# Shaping a minibinder for a DUF883 helical surface

A lone histidine stands amid the leucines, alanines and charged side chains of this helical binding site. It belongs to the target, a DUF883 domain-containing protein from Nevskiaceae, shown here as what may be a single domain. The binder is an 88-residue minibinder. Every structure and binding outcome below comes from computation rather than experiment.

Target sequence: MSQIETALHNNAQLVRLLRDEIGLQAHLLKEEARDRLAELDAGLDQMKAHLERAAVAGADVRREAEAAAGLLADSLREGYGRIRDALRS

Starting binder: MSFEERREAVREIFREFEEEIGVKFSEELFERVMRLARELREKDDPALFGLRVLREFSEALEDEPEADLKMAIAIVYAARILQIFFGQ

Computed backbone of the complex, before any changes:
């Protein structure tokens, strides 16, 4: 597993853990935060589809797409983190 | 960097993306991306911005030949646009 693939894998695991934590208490979210959570969930599913396309692309496209997906995953992790933080306040 | 400078950077990214995959995106698509940038930068929402830009590209490419390859490349350009507004 390349260093890029390892970083992408680690980000995906962090996002999954945050999403699971939120799911336990999602019923406590205000309507606006629930709508945002739903949009982040839909975006995560879309990004997974793009990563699957990248996995069957040529090596150069795959490498570039995986690095870029890591940047998007960082943003997702921050977005889910803000929702988790809203549950704690 | 001013918003107008960032607009020009996005136009260059669109030109590069169009050249790489052999398509011509509509001016309406470019303006929708810039509207997202204005709205979501004000709200400090990079996650939704990145995802919505990627969705815009995916919808524009869904009927293209080799759509799967072009959509894989779209991740790269969506991330570059994200970095223009929320990066260094």
């Amino acid at each position: 597993m390349s260093q890029i693939e390892t970083a992408l894998h680690n980000n995906a695991q962090l996002v999954r853990l945050l999403r699971d934590e939120i799911g336990l208490q999602a019923h406590l979210l205000k309507e606006e935060a629930r709508d945002r959570l739903a949009e982040l969930d839909a975006g995560l599913d879309q990004m997974k589809a793009h990563l699957e396309r990248a996995a069957v692309a040529g090596a150069d496209v795959r490498r570039e797409a995986e690095a870029a997906a890591g940047l998007l995953a960082d943003s997702l992790r921050e977005g889910y983190g803000r929702i988790r933080d809203a549950l704690r306040s | 960097m001013s918003f107008e400078e960032r607009r020009e950077a996005v136009r260059e990214i669109f030109r590069e993306f169009e050249e790489e995959i052999g398509v011509k995106f509509s001016e309406e698509l470019f303006e929708r991306v810039m509207r997202l940038a204005r709205e979501l930068r004000e709200k400090d929402d990079p996650a939704l911005f990145g995802l919505r830009v990627l969705r815009e590209f995916s919808e524009a490419l869904e009927d293209e030949p080799e759509a799967d390859l072009k959509m894989a490349i779209a991740i790269v350009y969506a991330a570059r646009i994200l970095q223009i507004f929320f990066g260094q």

The binder meets the target through helices 3 and 4 and nearby loops. Each trial changes the working design, the best one so far.

## Trial 1: Ala72→Phe

Binder Ala72, in helix 4, rests against target Arg53 and Ala54. True or false: Ala72→Phe would boost predicted affinity?

False; it falls sharply, and the model cannot place the binder with confidence. The helices probably approach too closely here to admit a ring.

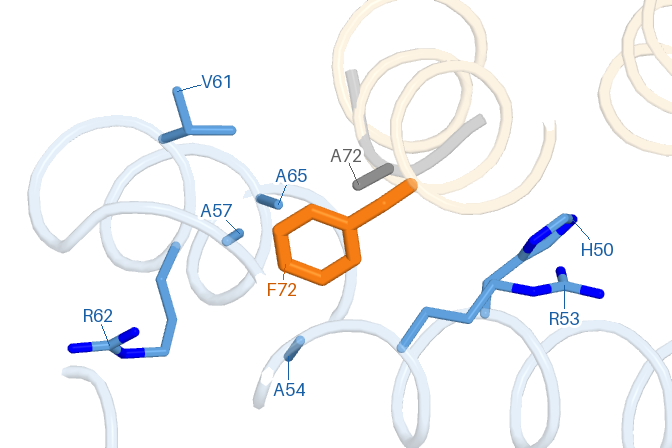
Ala72→Phe near target Arg53 and Ala54, with the old side chain gray, the new one orange and target residues blue. These views use one predicted model apiece and draw its polar contacts as dashes; the text goes by what most predictions agree on, which may be fewer bonds.

## Trial 2: Arg55→Asn/Leu69→Tyr

Binder Arg55, in helix 3, grazes target Glu39 and Gln46, while Leu69, in helix 4, brushes target Ala57 and Val61. Does Arg55→Asn/Leu69→Tyr weaken or strengthen the modelled association?

It weakens it, although Asn55 hydrogen-bonds to target Gln46 and Tyr69 leans on target Ala57. Losing a positive charge near Glu39 may hurt, but either change could be responsible.

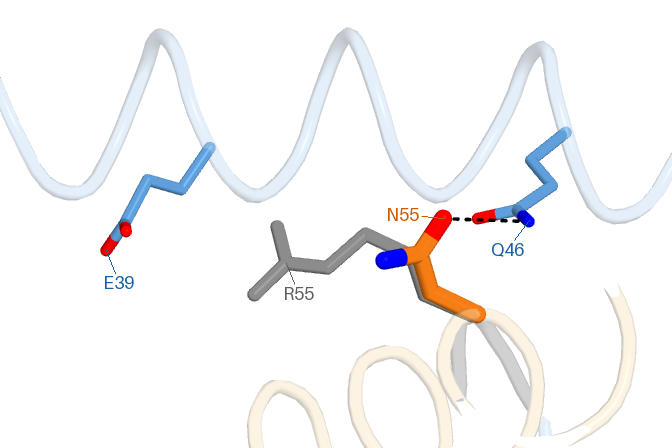
Arg55→Asn beside target Glu39 and Gln46.

## Trial 3: Leu82→Lys/Gln83→Thr

In helix 4, binder Leu82 skims target Leu71, Leu72 and Ser75, and Gln83 lies against that same Leu71. Which word fits the predicted binding of Leu82→Lys/Gln83→Thr, stronger or weaker?

Weaker. Lys82 hydrogen-bonds to target Ser75, but Thr83 has no lasting contact, and binder Asp44 loses its salt bridge to target Arg82. The pair probably suits the target's leucines poorly, adding charge while reducing cover.

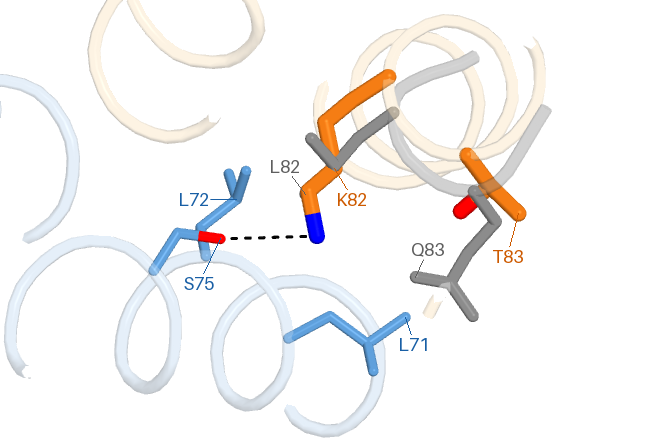
Leu82→Lys/Gln83→Thr beside target Leu71, Leu72 and Ser75.

## Trial 4: Gln83→Arg

Binder Gln83 again starts against target Leu71. Is Gln83→Arg likely to harm predicted binding?

Yes, severely, and no reliable arrangement of the complex emerges. A long, charged side chain may be a poor neighbor for leucine, though there are no contacts to confirm this.

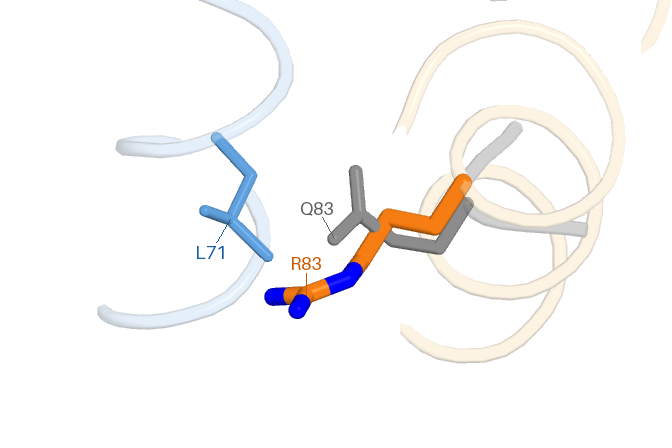
Gln83→Arg beside target Leu71.

## Trial 5: Arg55→Lys

Binder Arg55 makes only glancing contact with target Glu39 and Gln46. With Arg55→Lys, would the binder be expected to hold on more firmly?

No, less firmly, and its placement becomes uncertain. Lysine keeps the charge, so arginine's reach or its broad hydrogen-bonding tip may matter.

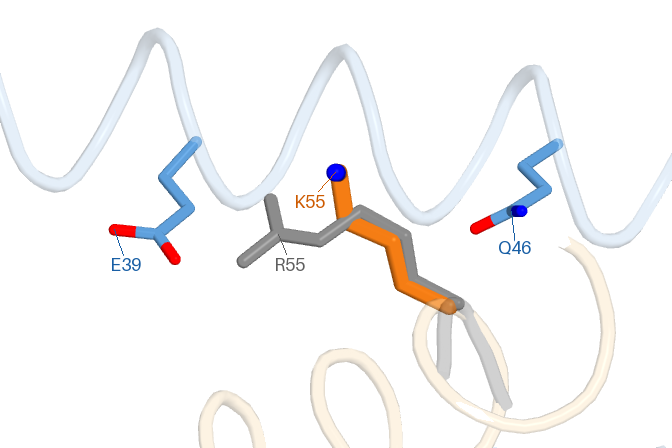
Arg55→Lys beside target Glu39 and Gln46.

## Trial 6: Gly50→Leu

Binder Gly50, in helix 3, just reaches target Leu72. True or false: Gly50→Leu would raise computed affinity?

False; it drops steeply, with no dependable binding position. Pairing two leucines sounds attractive, but glycine's lack of a side chain may be what lets the helix sit close.

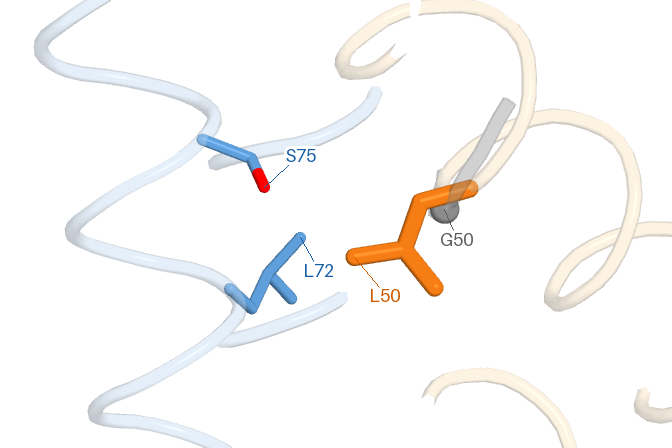
Gly50→Leu near target Leu72 and Ser75.

## Trial 7: Asp44→Asn/Val76→Ile

Binder Asp44, in the loop before helix 3, holds target Arg82 through a salt bridge and a backbone hydrogen bond. Val76, in helix 4, touches target Glu64. Does Asp44→Asn/Val76→Ile weaken or strengthen the predicted association?

It strengthens it, and both changes enter the working design. Asn44 keeps only the backbone bond, Ile76 reaches target Ala65 as well as Glu64, and binder Arg55 gains a salt bridge to target Glu39. Isoleucine's extra carbon plausibly fills a gap, though this trial cannot separate the changes.

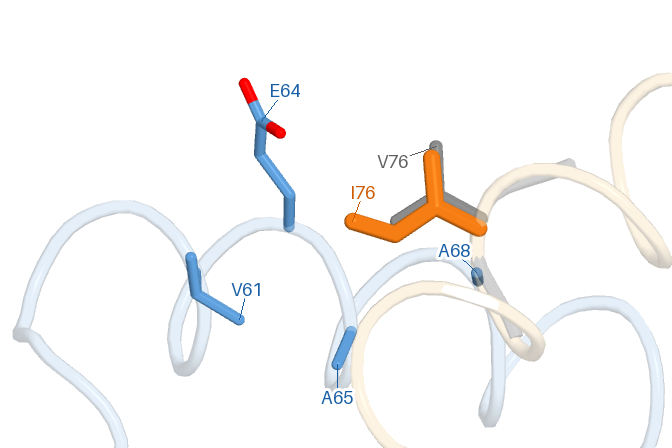
Val76→Ile among target Val61, Glu64, Ala65 and Ala68.

## Trial 8: Leu51→Val

Binder Leu51, in helix 3, nestles against target Leu40, Gly43 and Leu76. Is the modelled binding of Leu51→Val stronger or weaker?

Stronger, so valine joins the working design. It retains target Leu40 and Gly43 but lets go of Leu76, while binder Leu54 picks up target Met47. Binder Ala47 and Met71 also lose contacts, so the tally does not explain the gain. A shorter side chain may let the helix settle more comfortably.

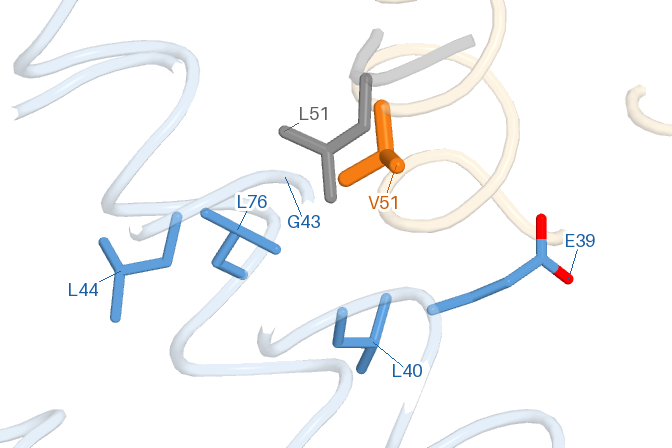
Leu51→Val near target Leu40, Gly43 and Leu76.

## Trial 9: Pro46→Tyr/Arg52→Tyr

Binder Pro46, in the loop, brushes target Ser75 and Arg82, and Arg52, in helix 3, forms a salt bridge with target Glu39. Is Pro46→Tyr/Arg52→Tyr likely to harm computed binding?

No, it likely helps, and both tyrosines are carried forward. Tyr46 only grazes target Ser75, and Tyr52 target Arg36 and Glu39. Both binder Arg52 and Arg55 give up their salt bridges to Glu39. However, binder Asp45 gains one to target Arg82, and Ala47 makes a backbone hydrogen bond to target Ser75. The benefit may be indirect, through a better-seated loop.

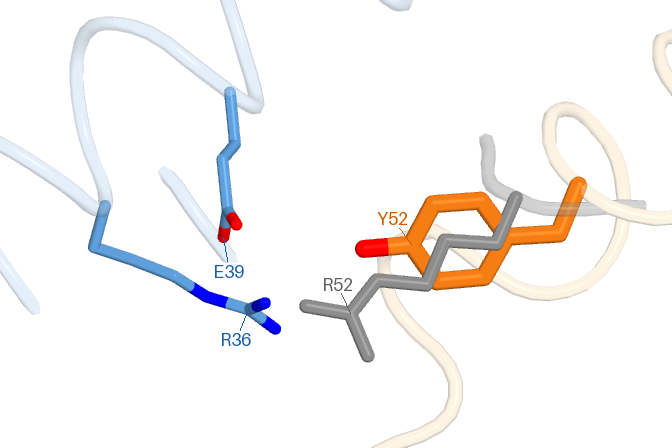
Arg52→Tyr near target Arg36 and Glu39.

## Trial 10: Leu48→Tyr/Val51→Met

In helix 3, binder Leu48 lies across target Arg36, Glu39 and Leu40, and Val51 now meets target Gly43, Gln46 and Leu76. Would Leu48→Tyr/Val51→Met be expected to grip more firmly?

No, far less firmly. Tyr48 keeps only target Glu39, while Met51 spreads to target Met47 and Leu72. Lost packing at 48, crowding at 51, or both could account for it.

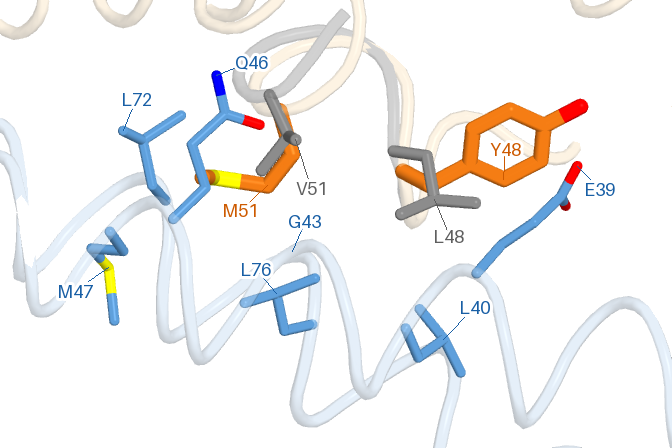
Leu48→Tyr/Val51→Met near target Glu39, Leu40, Gly43, Met47 and Leu76.

## Trial 11: Ala79→Ser

Binder Ala79, in helix 4, faces target Ala68. True or false: Ala79→Ser would improve predicted affinity?

False; it stays about level, and alanine remains. Serine preserves the contact and hydrogen-bonds to the backbone of target Ala68. It seems small enough to fit, but the new bond may only repay the cost of taking a hydroxyl out of water.

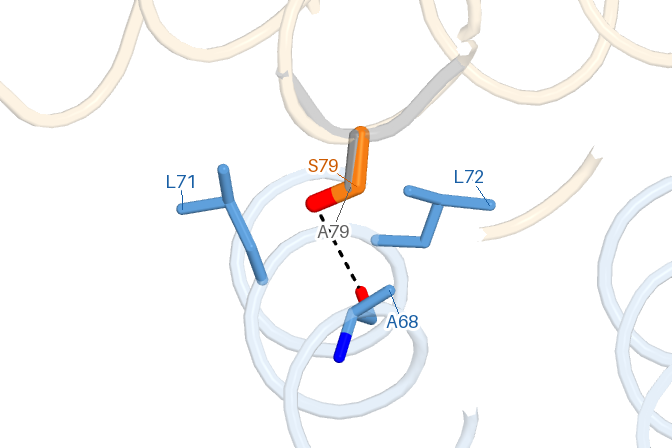
Ala79→Ser near target Ala68, Leu71 and Leu72.

## Trial 12: Ile76→Phe

Binder Ile76 sits against target Glu64 and Ala65. Does Ile76→Phe weaken or strengthen the computed association?

It weakens it. The ring abandons both partners and merely skims target Ala68, while distant binder Asp45 loses target Arg82. This shallow spot appears to suit a branched aliphatic side chain better than a broad, flat one.

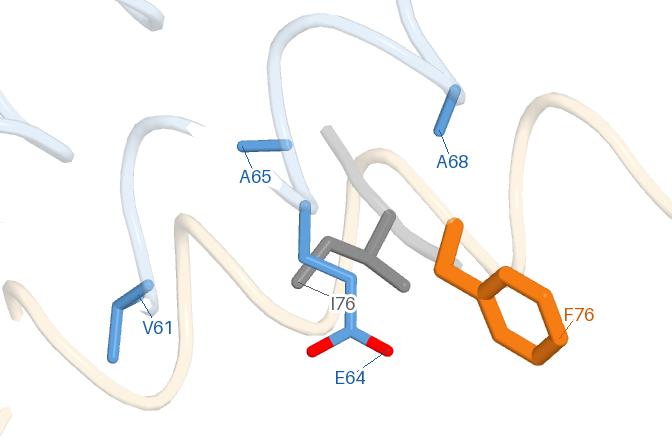
Ile76→Phe among target Val61, Glu64, Ala65 and Ala68.

## Trial 13: Ala47→Gly/Gly50→Met

Binder Ala47, in the loop, has a backbone hydrogen bond to target Ser75, and Gly50 lies just within reach of target Leu72. Is the predicted binding of Ala47→Gly/Gly50→Met stronger or weaker?

Much weaker. Met50 does press against target Leu72, but the backbone bond from position 47 shifts to target Glu78, and binder Asp45 ends up near that like charge. Binder Ser58 also loses its hydrogen bond to target His50. Bulk at binder position 50 is a suspect, given trial 6, but a looser loop could contribute.

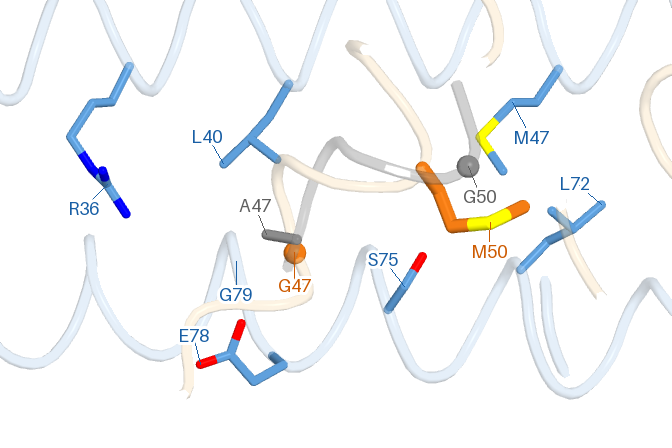
Ala47→Gly/Gly50→Met near target Leu72, Ser75 and Glu78.

## Trial 14: Ala79→Gln

Binder Ala79 contacts only target Ala68. Is Ala79→Gln likely to harm modelled binding?

Yes, likely so. Glutamine extends to target Leu71 and Leu72, but binder Asp45 loses target Arg82 and binder Leu48 loses target Arg36. Since serine is tolerated, length is a likelier problem than polarity alone.

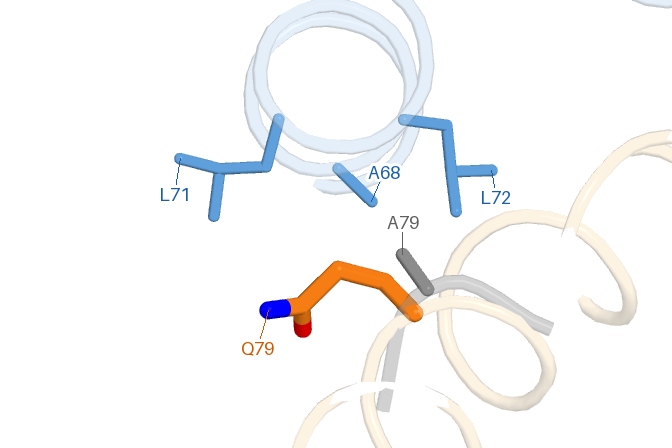
Ala79→Gln near target Ala68, Leu71 and Leu72.

## Trial 15: Ala47→Leu

Binder Ala47 engages target Ser75 through a backbone hydrogen bond. With Ala47→Leu, would the predicted hold be firmer?

No, much looser. Leucine lies against target Ser75, Glu78 and Arg82, but the backbone bond disappears, as do the links from binder Asn44 and Asp45 to Arg82. Its bulk probably pries the loop away from its polar partners.

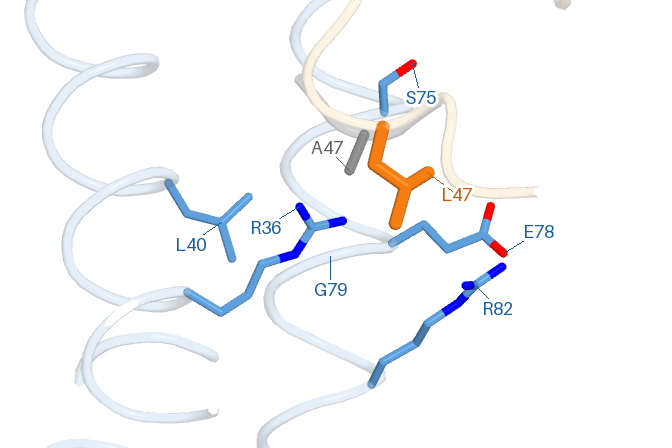
Ala47→Leu near target Ser75, Glu78 and Arg82.

## Trial 16: Leu54→Tyr/Phe86→Ala

Binder Leu54, in helix 3, leans on target His50. Phe86, in the tail after helix 4, covers target Leu71, Asp74, Ser75 and Glu78. True or false: Leu54→Tyr/Phe86→Ala would boost computed affinity?

False; it falls heavily. Tyr54 hydrogen-bonds to target His50, but binder Ser58 loses its own bond there, and Ala86 makes no persistent contact. Removing the ring's broad coverage is a plausible cause, though tyrosine may also crowd the histidine.

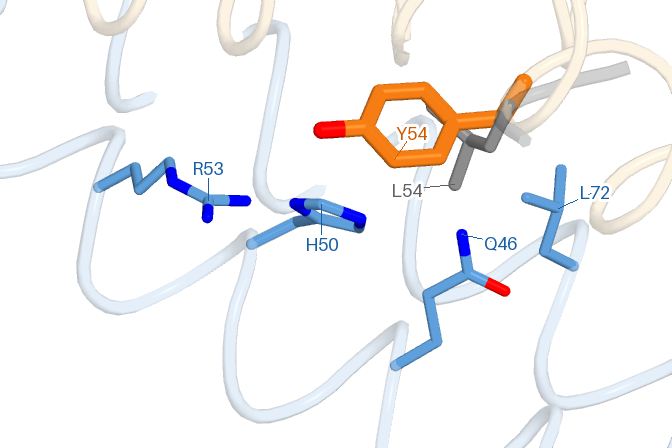
Leu54→Tyr near target Gln46, His50 and Arg53.

## Trial 17: Val51→Thr

Binder Val51 touches target Gly43, Gln46 and Leu76. Does Val51→Thr weaken or strengthen the predicted association?

It does neither to any clear degree, so valine stays. Threonine retains only target Gly43, while binder Leu54 takes up target Gln46. Threonine and valine share a compact, branched shape, which suggests that size matters more here than being strictly nonpolar.

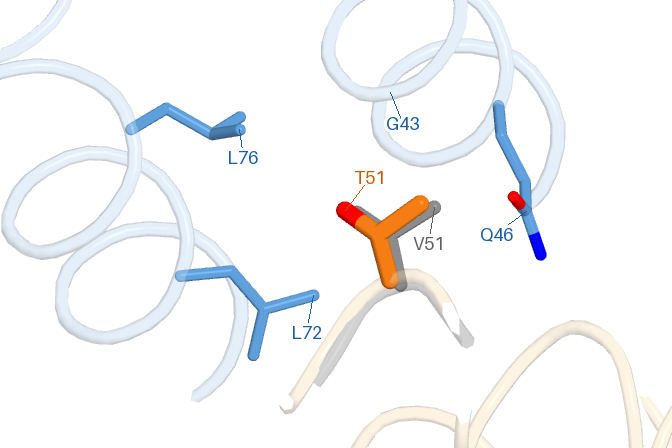
Val51→Thr near target Gly43, Gln46 and Leu76.

## Trial 18: Asn44→Asp

Binder Asn44 has a backbone hydrogen bond to target Arg82. Is the modelled binding of Asn44→Asp stronger or weaker?

Neither; it is about equal, and asparagine stays. Aspartate keeps the backbone bond without recovering its original salt bridge, perhaps because binder Asp45 now fills that role. This hints that Ile76 supplies the gain in trial 7, although the surroundings have since changed.

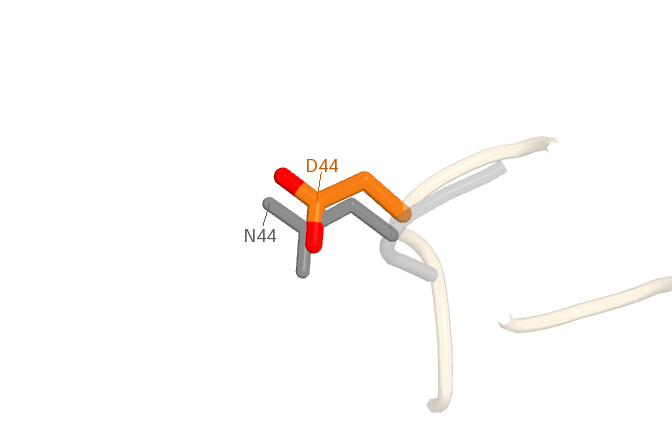
Asn44→Asp, with no target residue close enough to be drawn.

## The overall best design

The best design is the one from trial 9, carrying Asp44→Asn/Pro46→Tyr/Leu51→Val/Arg52→Tyr/Val76→Ile. Its predicted binding is far better than that of the start, and its interface is modelled with confidence.

Final binder: MSFEERREAVREIFREFEEEIGVKFSEELFERVMRLARELREKNDYALFGVYVLREFSEALEDEPEADLKMAIAIIYAARILQIFFGQ

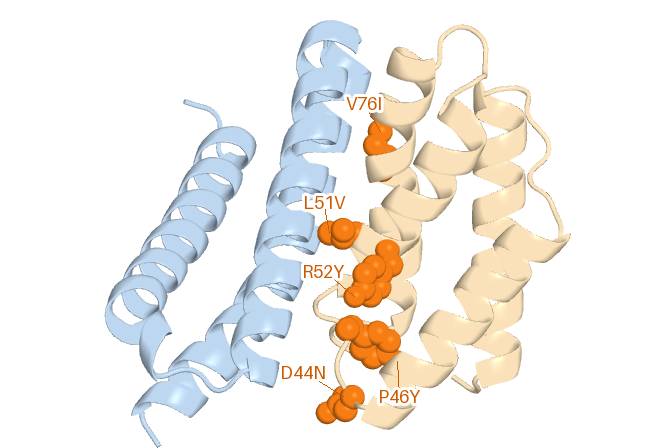
The whole final complex, with the target pale blue, the binder pale orange and side chains that differ from the start as orange spheres.

## What this target wants from a binder

The predictions favor small binder residues where the chains come close: alanine at 47 and 72, glycine at 50, valine or threonine at 51, and alanine or serine at 79.

Around these, the favored design uses nonpolar side chains. Leu48 covers target Leu40, Leu54 and Ile75 flank target His50, and Ile76 meets target Glu64 and Ala65. Leu82 and Phe86, joined by Gln83, cover the patch around target Leu71.

Polar contacts complete the modelled interface. Binder Asp45 pairs with target Arg36 and Arg82, and Asp68 with target Arg53. Binder Arg55 and Ser58 hydrogen-bond to target Gln46 and His50, respectively, while positions 44 and 47 secure the loop through backbone bonds. Several of these residues, including Asp45, Ser58, Asp68 and Ile75, are never varied, so their importance is inferred from structure alone.

The predictions argue against bulk at the close approaches, phenylalanine at 76, lysine at 55, arginine at 83, and changes that pull the loop off target Arg82. They favor a side chain that fits over one that touches more of the target at the expense of contacts elsewhere.